The target is an HTH hxlR-type domain-containing protein from Bacillales.

Target sequence: MQQQLYFSTESLLSFFIVYTTKITLYNFNYNTDKFVTINILFARGRSKIMVIHYKDKEFFTGKDLALSVIGGRWKIAIIWCLLQRSPLRLSEIQKKLPEVNQRMLIRQLRELEDDKIITRCVYPVVPPKVEYELSEIGHQLENVVTAICDWGDDFSDFVEKDSDERS

Starting nanobody (VHH), numbered sequentially along the chain: QVQLVESGGGLVQPGGSLRLSCAASRSLYDFDSMGWYRQAPGKERESVASHMRGGGTVYADSVKGRFTISRDNAKNTVYLQMNSLKPEDTAVYYCTTLDLDTEELSWGQGTQVTVSS

The two are predicted to dock like this:
């Protein structure tokens, strides 16, 4: 097992794997020893992982990007409100989310607008008013938000059954 | 918190003109919208004109074509040019700021405009 430094440059890469992972050279399998897996996966994983750049940050999976955009405390709830009825004024969204203070709700709306998930529409009436609606890309979240809500409903049944069985 | 001070009101004959000014204690860029309301005797306050931060203007139908709202951002001042004044324009005119999200208004003290012969 400890024969790694006897080999050529290609063999050294292979034998980094042997040293800490058992080897599997070789397709740079990621699931063995931390030390060699990290080094070999870093070299090979970087060639297979698409780095996503968004707002001066790097993301290595679409899941991590998605959570950075909709994973805020209230953002899924706001998107759900706008999926049910759109457009809505701040006061109408606030009525559906009474537990969120107004300053926090405004911040969440600004972040969703900055991520292009919602559009802040200014209407030229007298006096002028503003309403919020989902953007085109925001509407693509319908299946995602619905699935989260459905799973939450299913999980609430599990929680109630588990609580009843323990009491 | 903003202070708004109106000036330029007075007595004018029908068909005459007045220009109202509103000096703000803060940058006009701090507000979504600046505008003018008016209140005639025995009536409710009504929005007359608004100038949005992005540059758009809106006017009540009763004043379109006669009134022009403008701003001088360097002087933190909003203007209402009122032409072809009618007796129906007699009111106290208030300078306002409006937050378009919360609908919160800040008010000046008002300036009287009287259109009478």
């Amino acid at each position: 097992m400890q024969q790694q430094l006897y080999f050529s440059t290609e063999s050294l890469l292979s034998f980094f794997i042997v040293y800490t992972t058992k080897i599997t050279l070789y397709n740079f399998n990621y699931n063995t020893d931390k030390f060699v897996t990290i080094n070999i996966l870093f070299a090979r994983g970087r060639s297979k992982i698409m780095v996503i750049h968004y707002k001066d940050k790097e993301f290595f999976t679409g899941k991590d990007l998605a959570l950075s955009v909709i994973g805020g405390r209230w953002k899924i709830a706001i998107i759900w409100c706008l999926l049910q009825r759109s457009p809505l004024r701040l006061s109408e969204i606030q009525k559906k989310l009474p537990e969120v203070n107004q300053r926090m709700l405004i911040r969440q709306l600004r972040e969703l607008e900055d991520d292009k998930i919602i559009t802040r529409c200014v209407y030229p009436v007298v006096p002028p008013k503003v309403e919020y609606e989902l953007s085109e890309i925001g509407h693509q979240l319908e299946n995602v938000v619905t699935a989260i809500c459905d799973w939450g409903d299913d999980f609430s049944d599990f929680v109630e059954k588990d609580s009843d069985e323990r009491s | 918190q903003v202070q708004l001070v109106e000036s330029g009101g007075g007595l004018v004959q029908p068909g005459g003109s007045l220009r109202l000014s509103c000096a703000a204690s803060r940058s006009l860029y701090d507000f979504d919208s600046m505008g003018w309301y008016r209140q005639a005797p025995g009536k409710e306050r009504e929005s007359v004109a608004s100038h949005m931060r992005g540059g758009g203007t809106v006017y009540a139908d009763s004043v379109k074509g006669r009134f022009t709202i403008s701003r001088d951002n360097a002087k933190n001042t909003v203007y209402l040019q009122m032409n072809s004044l009618k007796p129906e324009d007699t009111a106290v005119y208030y300078c306002t700021t409006l937050d378009l999200d919360t609908e919160e208004l800040s008010w000046g003290q008002g300036t009287q405009v009287t259109v009478s012969s």

All structures and binding effects here are model predictions, so experiments might show something different.

## Variant 1: V58T+Y59D

Both mutations sit in the binder's CDR2. Val58 rests against target Pro124, Val126 and Pro128, part of a proline-rich loop, while Tyr59 only grazes Val126. Within the binder, V58T+Y59D decreases predicted affinity, so the starting design remains the reference. The variant has no reliable pose, leaving the cause unresolved.

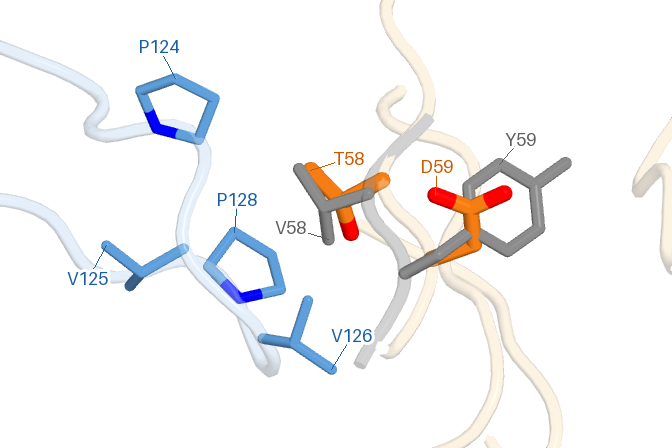
V58T+Y59D beside target Pro124, Val126 and Pro128, with old side chains gray, new ones orange and target residues blue. In every panel, a dashed line is a polar contact in that particular model; the discussion ignores those that don't recur across predictions.

## Variant 2: M52L+Y59E

In CDR2, Met52 packs against target Val122 and Pro128, and Tyr59 brushes target Val126. The predictions flag M52L+Y59E as a possible affinity gain, and it becomes the reference. Leu52 and Glu59 keep their predecessors' contacts. Leucine may cover this nonpolar patch with less loss of flexibility than methionine, but either mutation could be responsible.

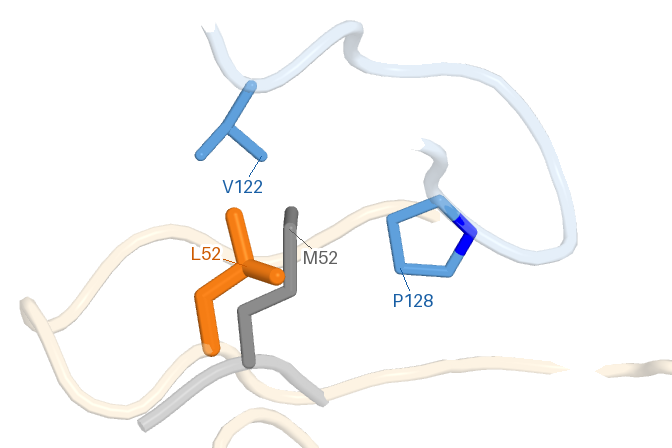
M52L beside target Val122 and Pro128.

## Variant 3: S33A+V58A+E59Y

Binder Ser33, in CDR1, lightly touches target Pro128. Binder Val58 sits against target Pro124 and Val126, with Glu59 skimming the latter. S33A+V58A+E59Y appears to impair modelled binding severely, and no trustworthy pose emerges. Alanine at 58 plausibly leaves the loop poorly covered, though losing the Ser33 hydroxyl or restoring Tyr59 may contribute.

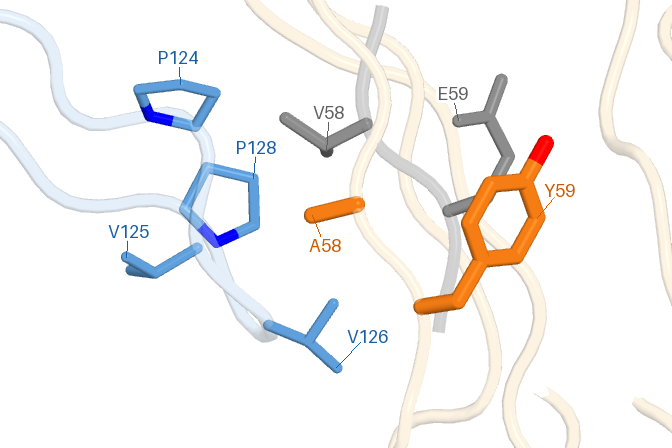
V58A+E59Y near target Pro124, Val126 and Pro128.

## Variant 4: L98Y+T102S

These CDR3 residues make only glancing contacts: Leu98 with target Pro127 and Pro128, and Thr102 with target Leu90, Gln102 and Ile106. By prediction, L98Y+T102S likely disfavors complex formation by a wide margin. The binder cannot be placed confidently. Tyrosine may be too bulky beside the prolines, but the old contacts alone do not explain such a loss.

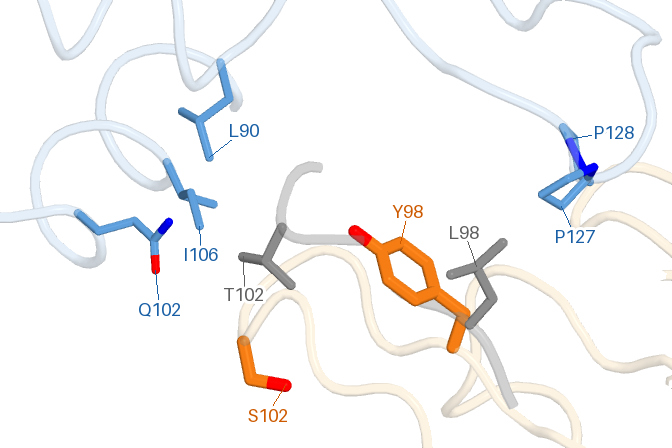
L98Y+T102S overlaid on the reference pose, with target Leu90, Gln102, Ile106, Pro127 and Pro128.

## Variant 5: E59V+L100E

Binder Glu59 grazes target Val126, while Leu100 in CDR3 nestles against target Val122, Pro128 and Val130. Adding E59V+L100E to the binder is expected to make binding much weaker. There is no dependable pose, but L100E is the likelier culprit: a carboxylate on this hydrophobic patch would give up water without gaining a polar partner.

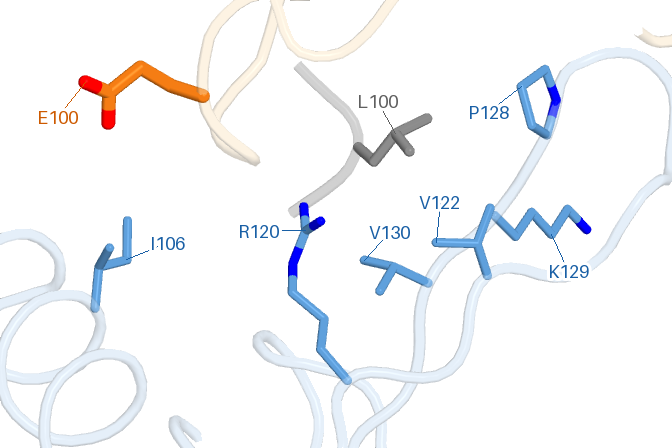
L100E overlaid on the reference pose, near target Val122, Pro128 and Val130.

## Variant 6: D32E+E59F+L105K

In CDR1, Asp32 forms a salt bridge with target Arg120. Binder Glu59 skims target Val126, and Leu105 in CDR3 has no lasting contact. With D32E+E59F+L105K, the binder is predicted to bind more readily, making this the new reference.

Glu32 keeps the bridge, Phe59 remains peripheral and Lys105 finds no steady partner, while binder Thr102 now packs against target Gln102. The longer acid may let the binder settle more comfortably, although no mutation can be credited alone.

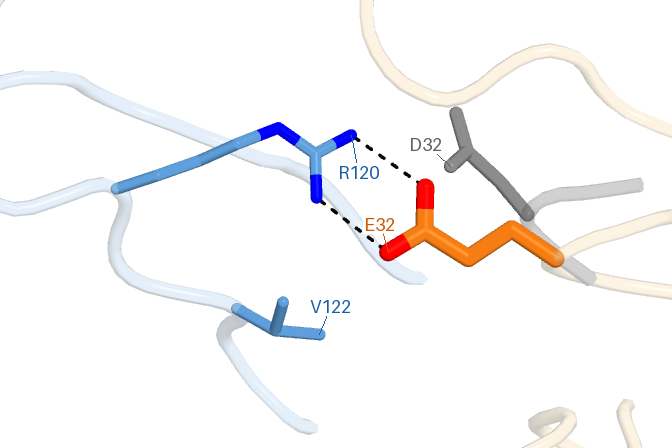
D32E beside target Arg120 and Val122.

## Variant 7: Y29S+G56V

Neither Tyr29 in CDR1 nor Gly56 in CDR2 consistently touches the target. The Y29S+G56V change increases the binder's computed affinity, and both mutations join the reference. Ser29 still has no steady contact, Val56 just reaches target Pro124, and binder Leu52 loses its packing against target Val122. Extra nonpolar cover on the loop might help, but these contacts do not really explain the gain.

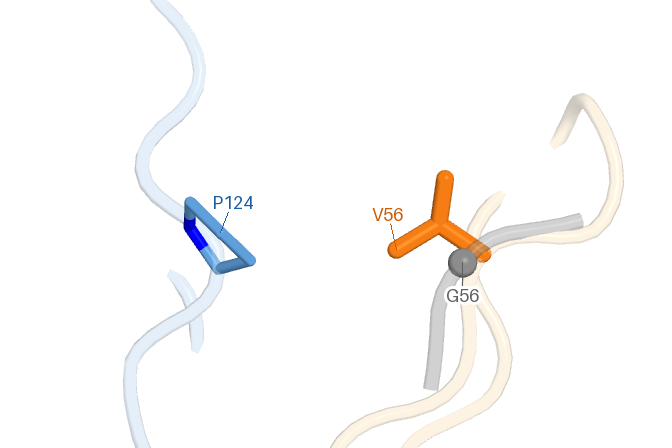
G56V beside target Pro124.

## Variant 8: S50M+L52Y

Ser50 and Leu52 in CDR2 both press against target Pro128. S50M+L52Y is flagged for a possible large loss of predicted affinity, and it yields no convincing pose. Enlarging two side chains that already meet the same proline probably overcrowds the space it occupies.

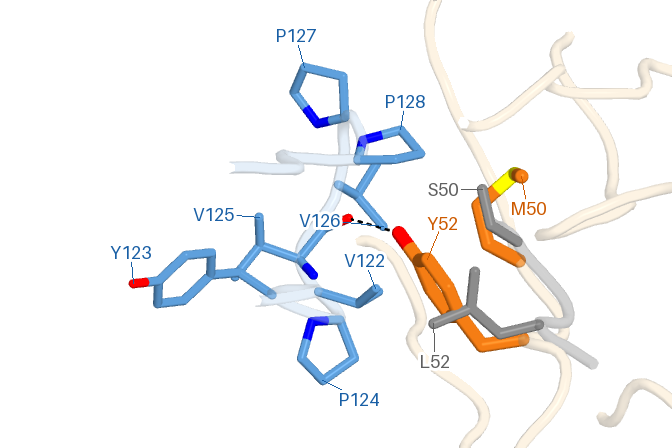
S50M+L52Y along target Val122 through Pro128.

## Variant 9: V58S+T102I+E103Q

Binder Val58 covers target Pro124, Val126 and Pro128. In CDR3, Thr102 leans on target Gln102, and Glu103 both packs against and forms a salt bridge with target Arg89. V58S+T102I+E103Q appears to weaken predicted binding sharply.

The pose shifts: Ser58 holds only Pro128, and Ile102 and Gln103 disengage. Binder Asp101 loses its bonds to target Arg120 and Tyr132, and binder Leu100 leaves target Val130. Target Arg110 gains a backbone hydrogen bond with binder Ser29 but lies against the like-charged binder Arg53. Removing hydrophobic and ionic anchors together probably lets the binder slip.

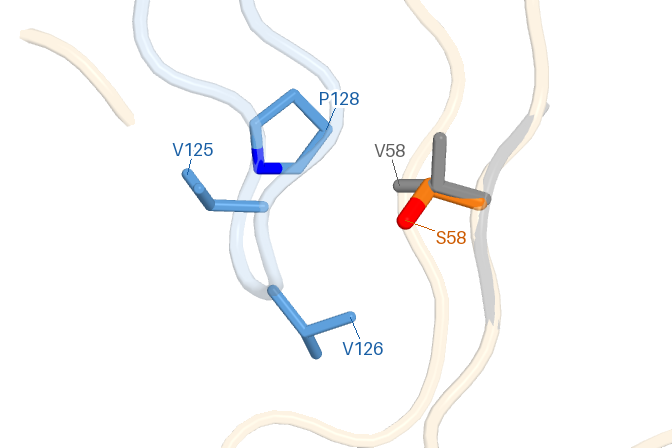
V58S near target Val125, Val126 and Pro128, with the reference overlaid on the variant's pose.

## Variant 10: V58T+F59Y

Binder Val58 spans target Pro124, Val126 and Pro128, and Phe59 brushes Val126. V58T+F59Y likely leaves predicted complex formation about the same, so the reference stands. Thr58 packs only against Pro124, and Tyr59 keeps the light touch. Threonine shares valine's branched shape, which may be why this variant fares better than those with alanine or serine. It also suggests that Asp59 contributed to the loss in variant 1, though the background differs.

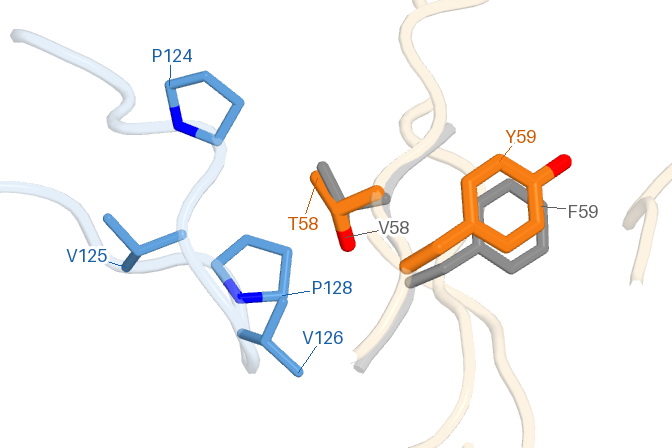
V58T+F59Y beside target Pro124, Val126 and Pro128.

## Variant 11: V56S+F59Y+L98Y

All three binder residues skim the target loop: Val56 at Pro124, Phe59 at Val126, and Leu98 at Pro127 and Pro128. Adding V56S+F59Y+L98Y should, by prediction, make binding far weaker. Ser56 loses contact, Tyr59 still grazes Val126, and Tyr98 packs against Pro127. Since F59Y is tolerated in variant 10 and L98Y also features in variant 4, suspicion falls on Tyr98 despite its closer contact. Losing Val56 may matter too.

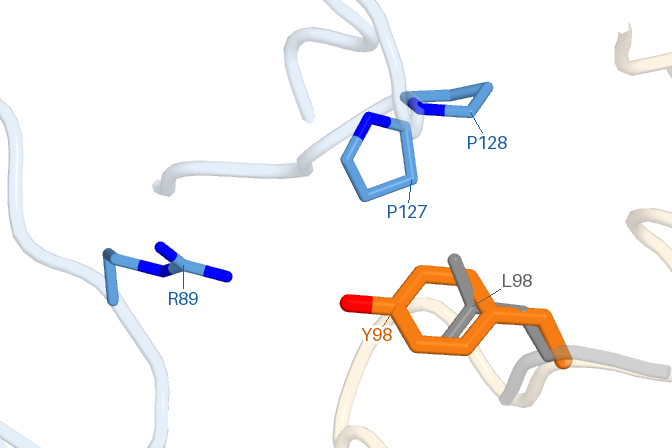
L98Y near target Arg89, Pro127 and Pro128.

## Variant 12: V56M+L100W

Binder Val56 just reaches target Pro124, and binder Leu100 lies against target Pro128 and Val130. Carrying V56M+L100W, the binder is modelled to bind much less readily, and its placement is uncertain. Tryptophan is hydrophobic but probably too large for leucine's spot, although Met56 cannot be cleared.

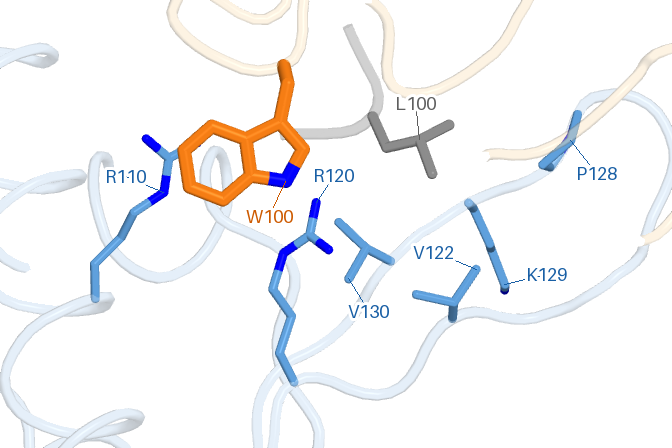
L100W overlaid on the reference pose, near target Val122, Pro128 and Val130.

## Variant 13: S33Q+T102Y

Binder Ser33 grazes target Pro128, and binder Thr102 rests on target Gln102. Within the binder, S33Q+T102Y greatly decreases predicted affinity.

In a shifted pose, Gln33 still grazes Pro128, Tyr102 spreads over target Ser91, Gln94 and Gln102, and binder Asp30 pairs with target Arg103, which also lies near the like-charged binder Arg26. Binder Leu100 comes off Pro128, and binder Asp101 loses target Arg120 and Tyr132. The new contacts apparently cannot repay those they displace.

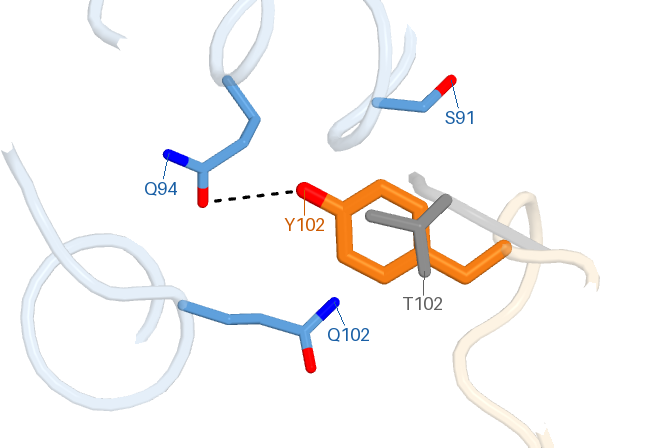
T102Y near target Ser91, Gln94 and Gln102, with the reference overlaid on the variant's pose.

## Variant 14: S33T+L100F+E104H

Binder Leu100 sits on target Pro128 and Val130, while binder Ser33 and Glu104 brush target Pro128 and Gln102, respectively. The computed flag on S33T+L100F+E104H is a possible affinity loss.

The binder moves, taking Phe100 to target Leu90, Ser91, Gln94 and Gln102. Thr33 skims Pro128 and Val130, His104 makes no steady contact, and binder Asp101 again loses target Arg120 and Tyr132. The ring may fit leucine's site poorly and relocate at the expense of those bonds.

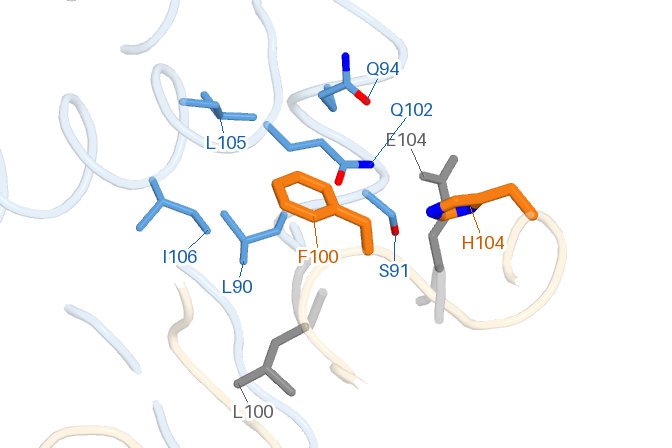
L100F+E104H near target Leu90, Ser91, Gln94 and Gln102, with the reference overlaid on the variant's pose.

## Variant 15: E32W+L100W

Binder Glu32 pairs with target Arg120, and binder Leu100 contacts target Pro128 and Val130. E32W+L100W appears to impair computed binding badly, with no reliable pose. Trp32 cannot form the salt bridge, and the repeat of Trp100 fits the idea that space there is limited.

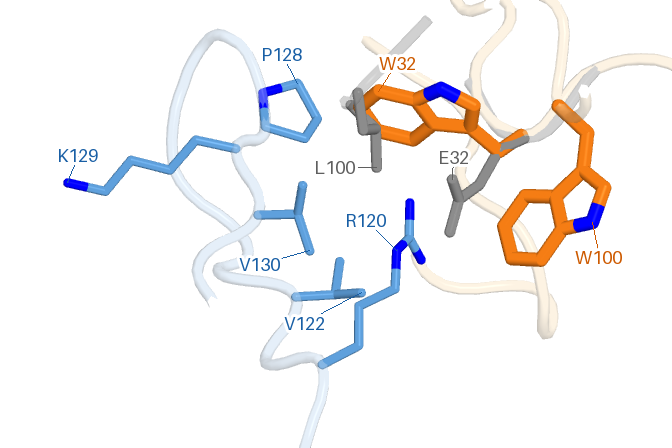
E32W+L100W overlaid on the reference pose, near target Arg120, Pro128 and Val130.

## Variant 16: D101F+T102H

Asp101 in CDR3 forms salt bridges with target Arg110 and Arg120 and a hydrogen bond with target Tyr132. Its neighbor Thr102 meets target Gln102. In the predictions, D101F+T102H likely disfavors complex formation strongly, and the pose is unresolved. Phenylalanine can replace none of aspartate's polar bonds, a plausible cause whatever histidine contributes.

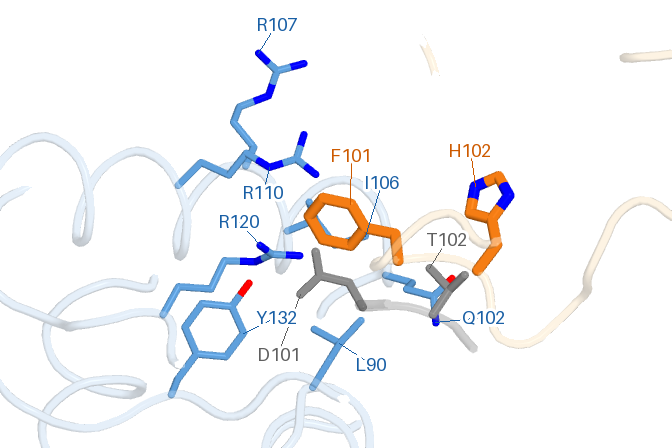
D101F+T102H overlaid on the reference pose, near target Gln102, Arg110, Arg120 and Tyr132.

## Variant 17: L100F+D101I

Binder Leu100 covers target Pro128 and Val130, while binder Asp101 links target Arg110, Arg120 and Tyr132. Adding L100F+D101I is expected to make binding far weaker. No credible pose results. Isoleucine presumably deprives the arginines of a countercharge, on top of any crowding from Phe100.

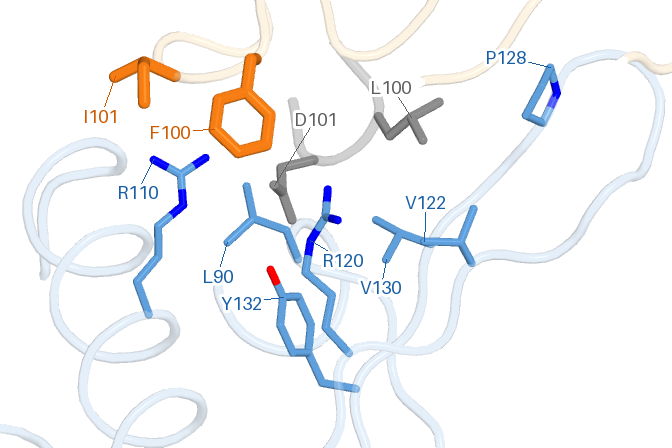
L100F+D101I overlaid on the reference pose, near target Arg110, Arg120, Val130 and Tyr132.

## Variant 18: S33N+L52F+D101G

Binder Ser33 brushes target Pro128, Leu52 packs against it, and Asp101 holds target Arg110, Arg120 and Tyr132. With S33N+L52F+D101G, the binder is predicted to bind far less readily and has no well-defined placement. Glycine removes the carboxylate and may loosen CDR3, while the larger residues at 33 and 52 could crowd Pro128.

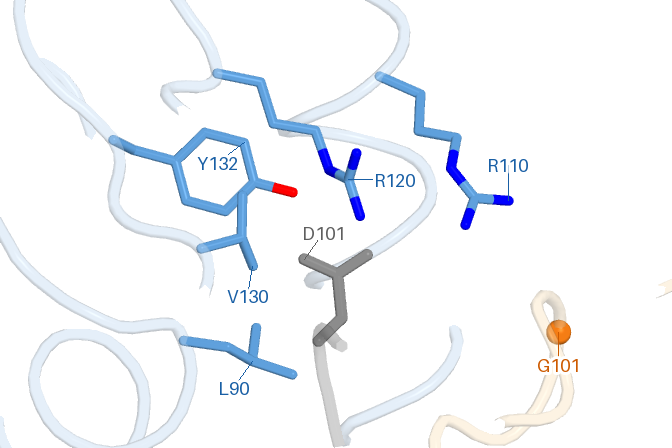
D101G overlaid on the reference pose, near target Arg110, Arg120 and Tyr132.

## The resulting design

The best design is variant 7, which carries Y29S+D32E+M52L+G56V+Y59F+L105K relative to the start. Its predicted binding is far better than the starting nanobody's, with moderate confidence in the modelled interface.

Final sequence: QVQLVESGGGLVQPGGSLRLSCAASRSLSDFESMGWYRQAPGKERESVASHLRGGVTVFADSVKGRFTISRDNAKNTVYLQMNSLKPEDTAVYYCTTLDLDTEEKSWGQGTQVTVSS

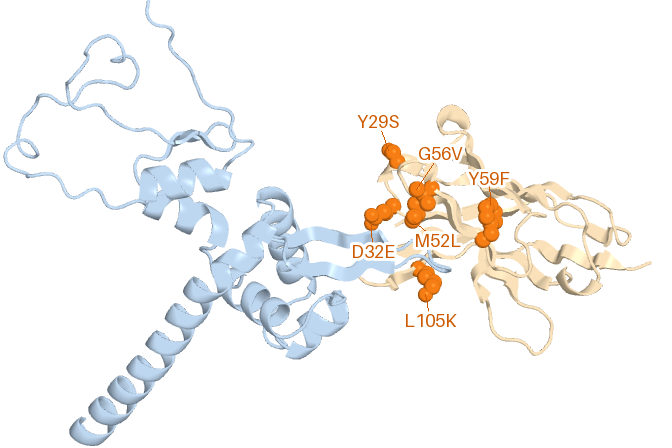
The final complex, with the target pale blue, the binder pale orange and side chains that differ from the start as orange spheres.

The predictions favor a binder that meets this target's arginines with acids. Binder Asp101 engages target Arg110, Arg120 and Tyr132, supported by binder Glu32 at Arg120 and binder Glu103 at target Arg89. Every variant that removes one of these charges fares far worse, though always alongside other mutations.

Around the target's proline-rich loop, the predictions favor modest side chains on the binder: small serines at 47 and 50, leucines at 52, 98 and 100, and valine at 58, where threonine seems tolerated. Compact Thr102 suits the contact with target Gln102. Position 59 is peripheral and more permissive, with both glutamate and phenylalanine appearing in improved variants.

They argue against aromatics at binder positions 52, 98, 100 and 102, a negative charge at 100, and shrinking 58. Be wary of extra contacts that come with a shifted pose, since each such shift here pulls Asp101 off target Arg120 and Tyr132 and comes with weaker predicted binding.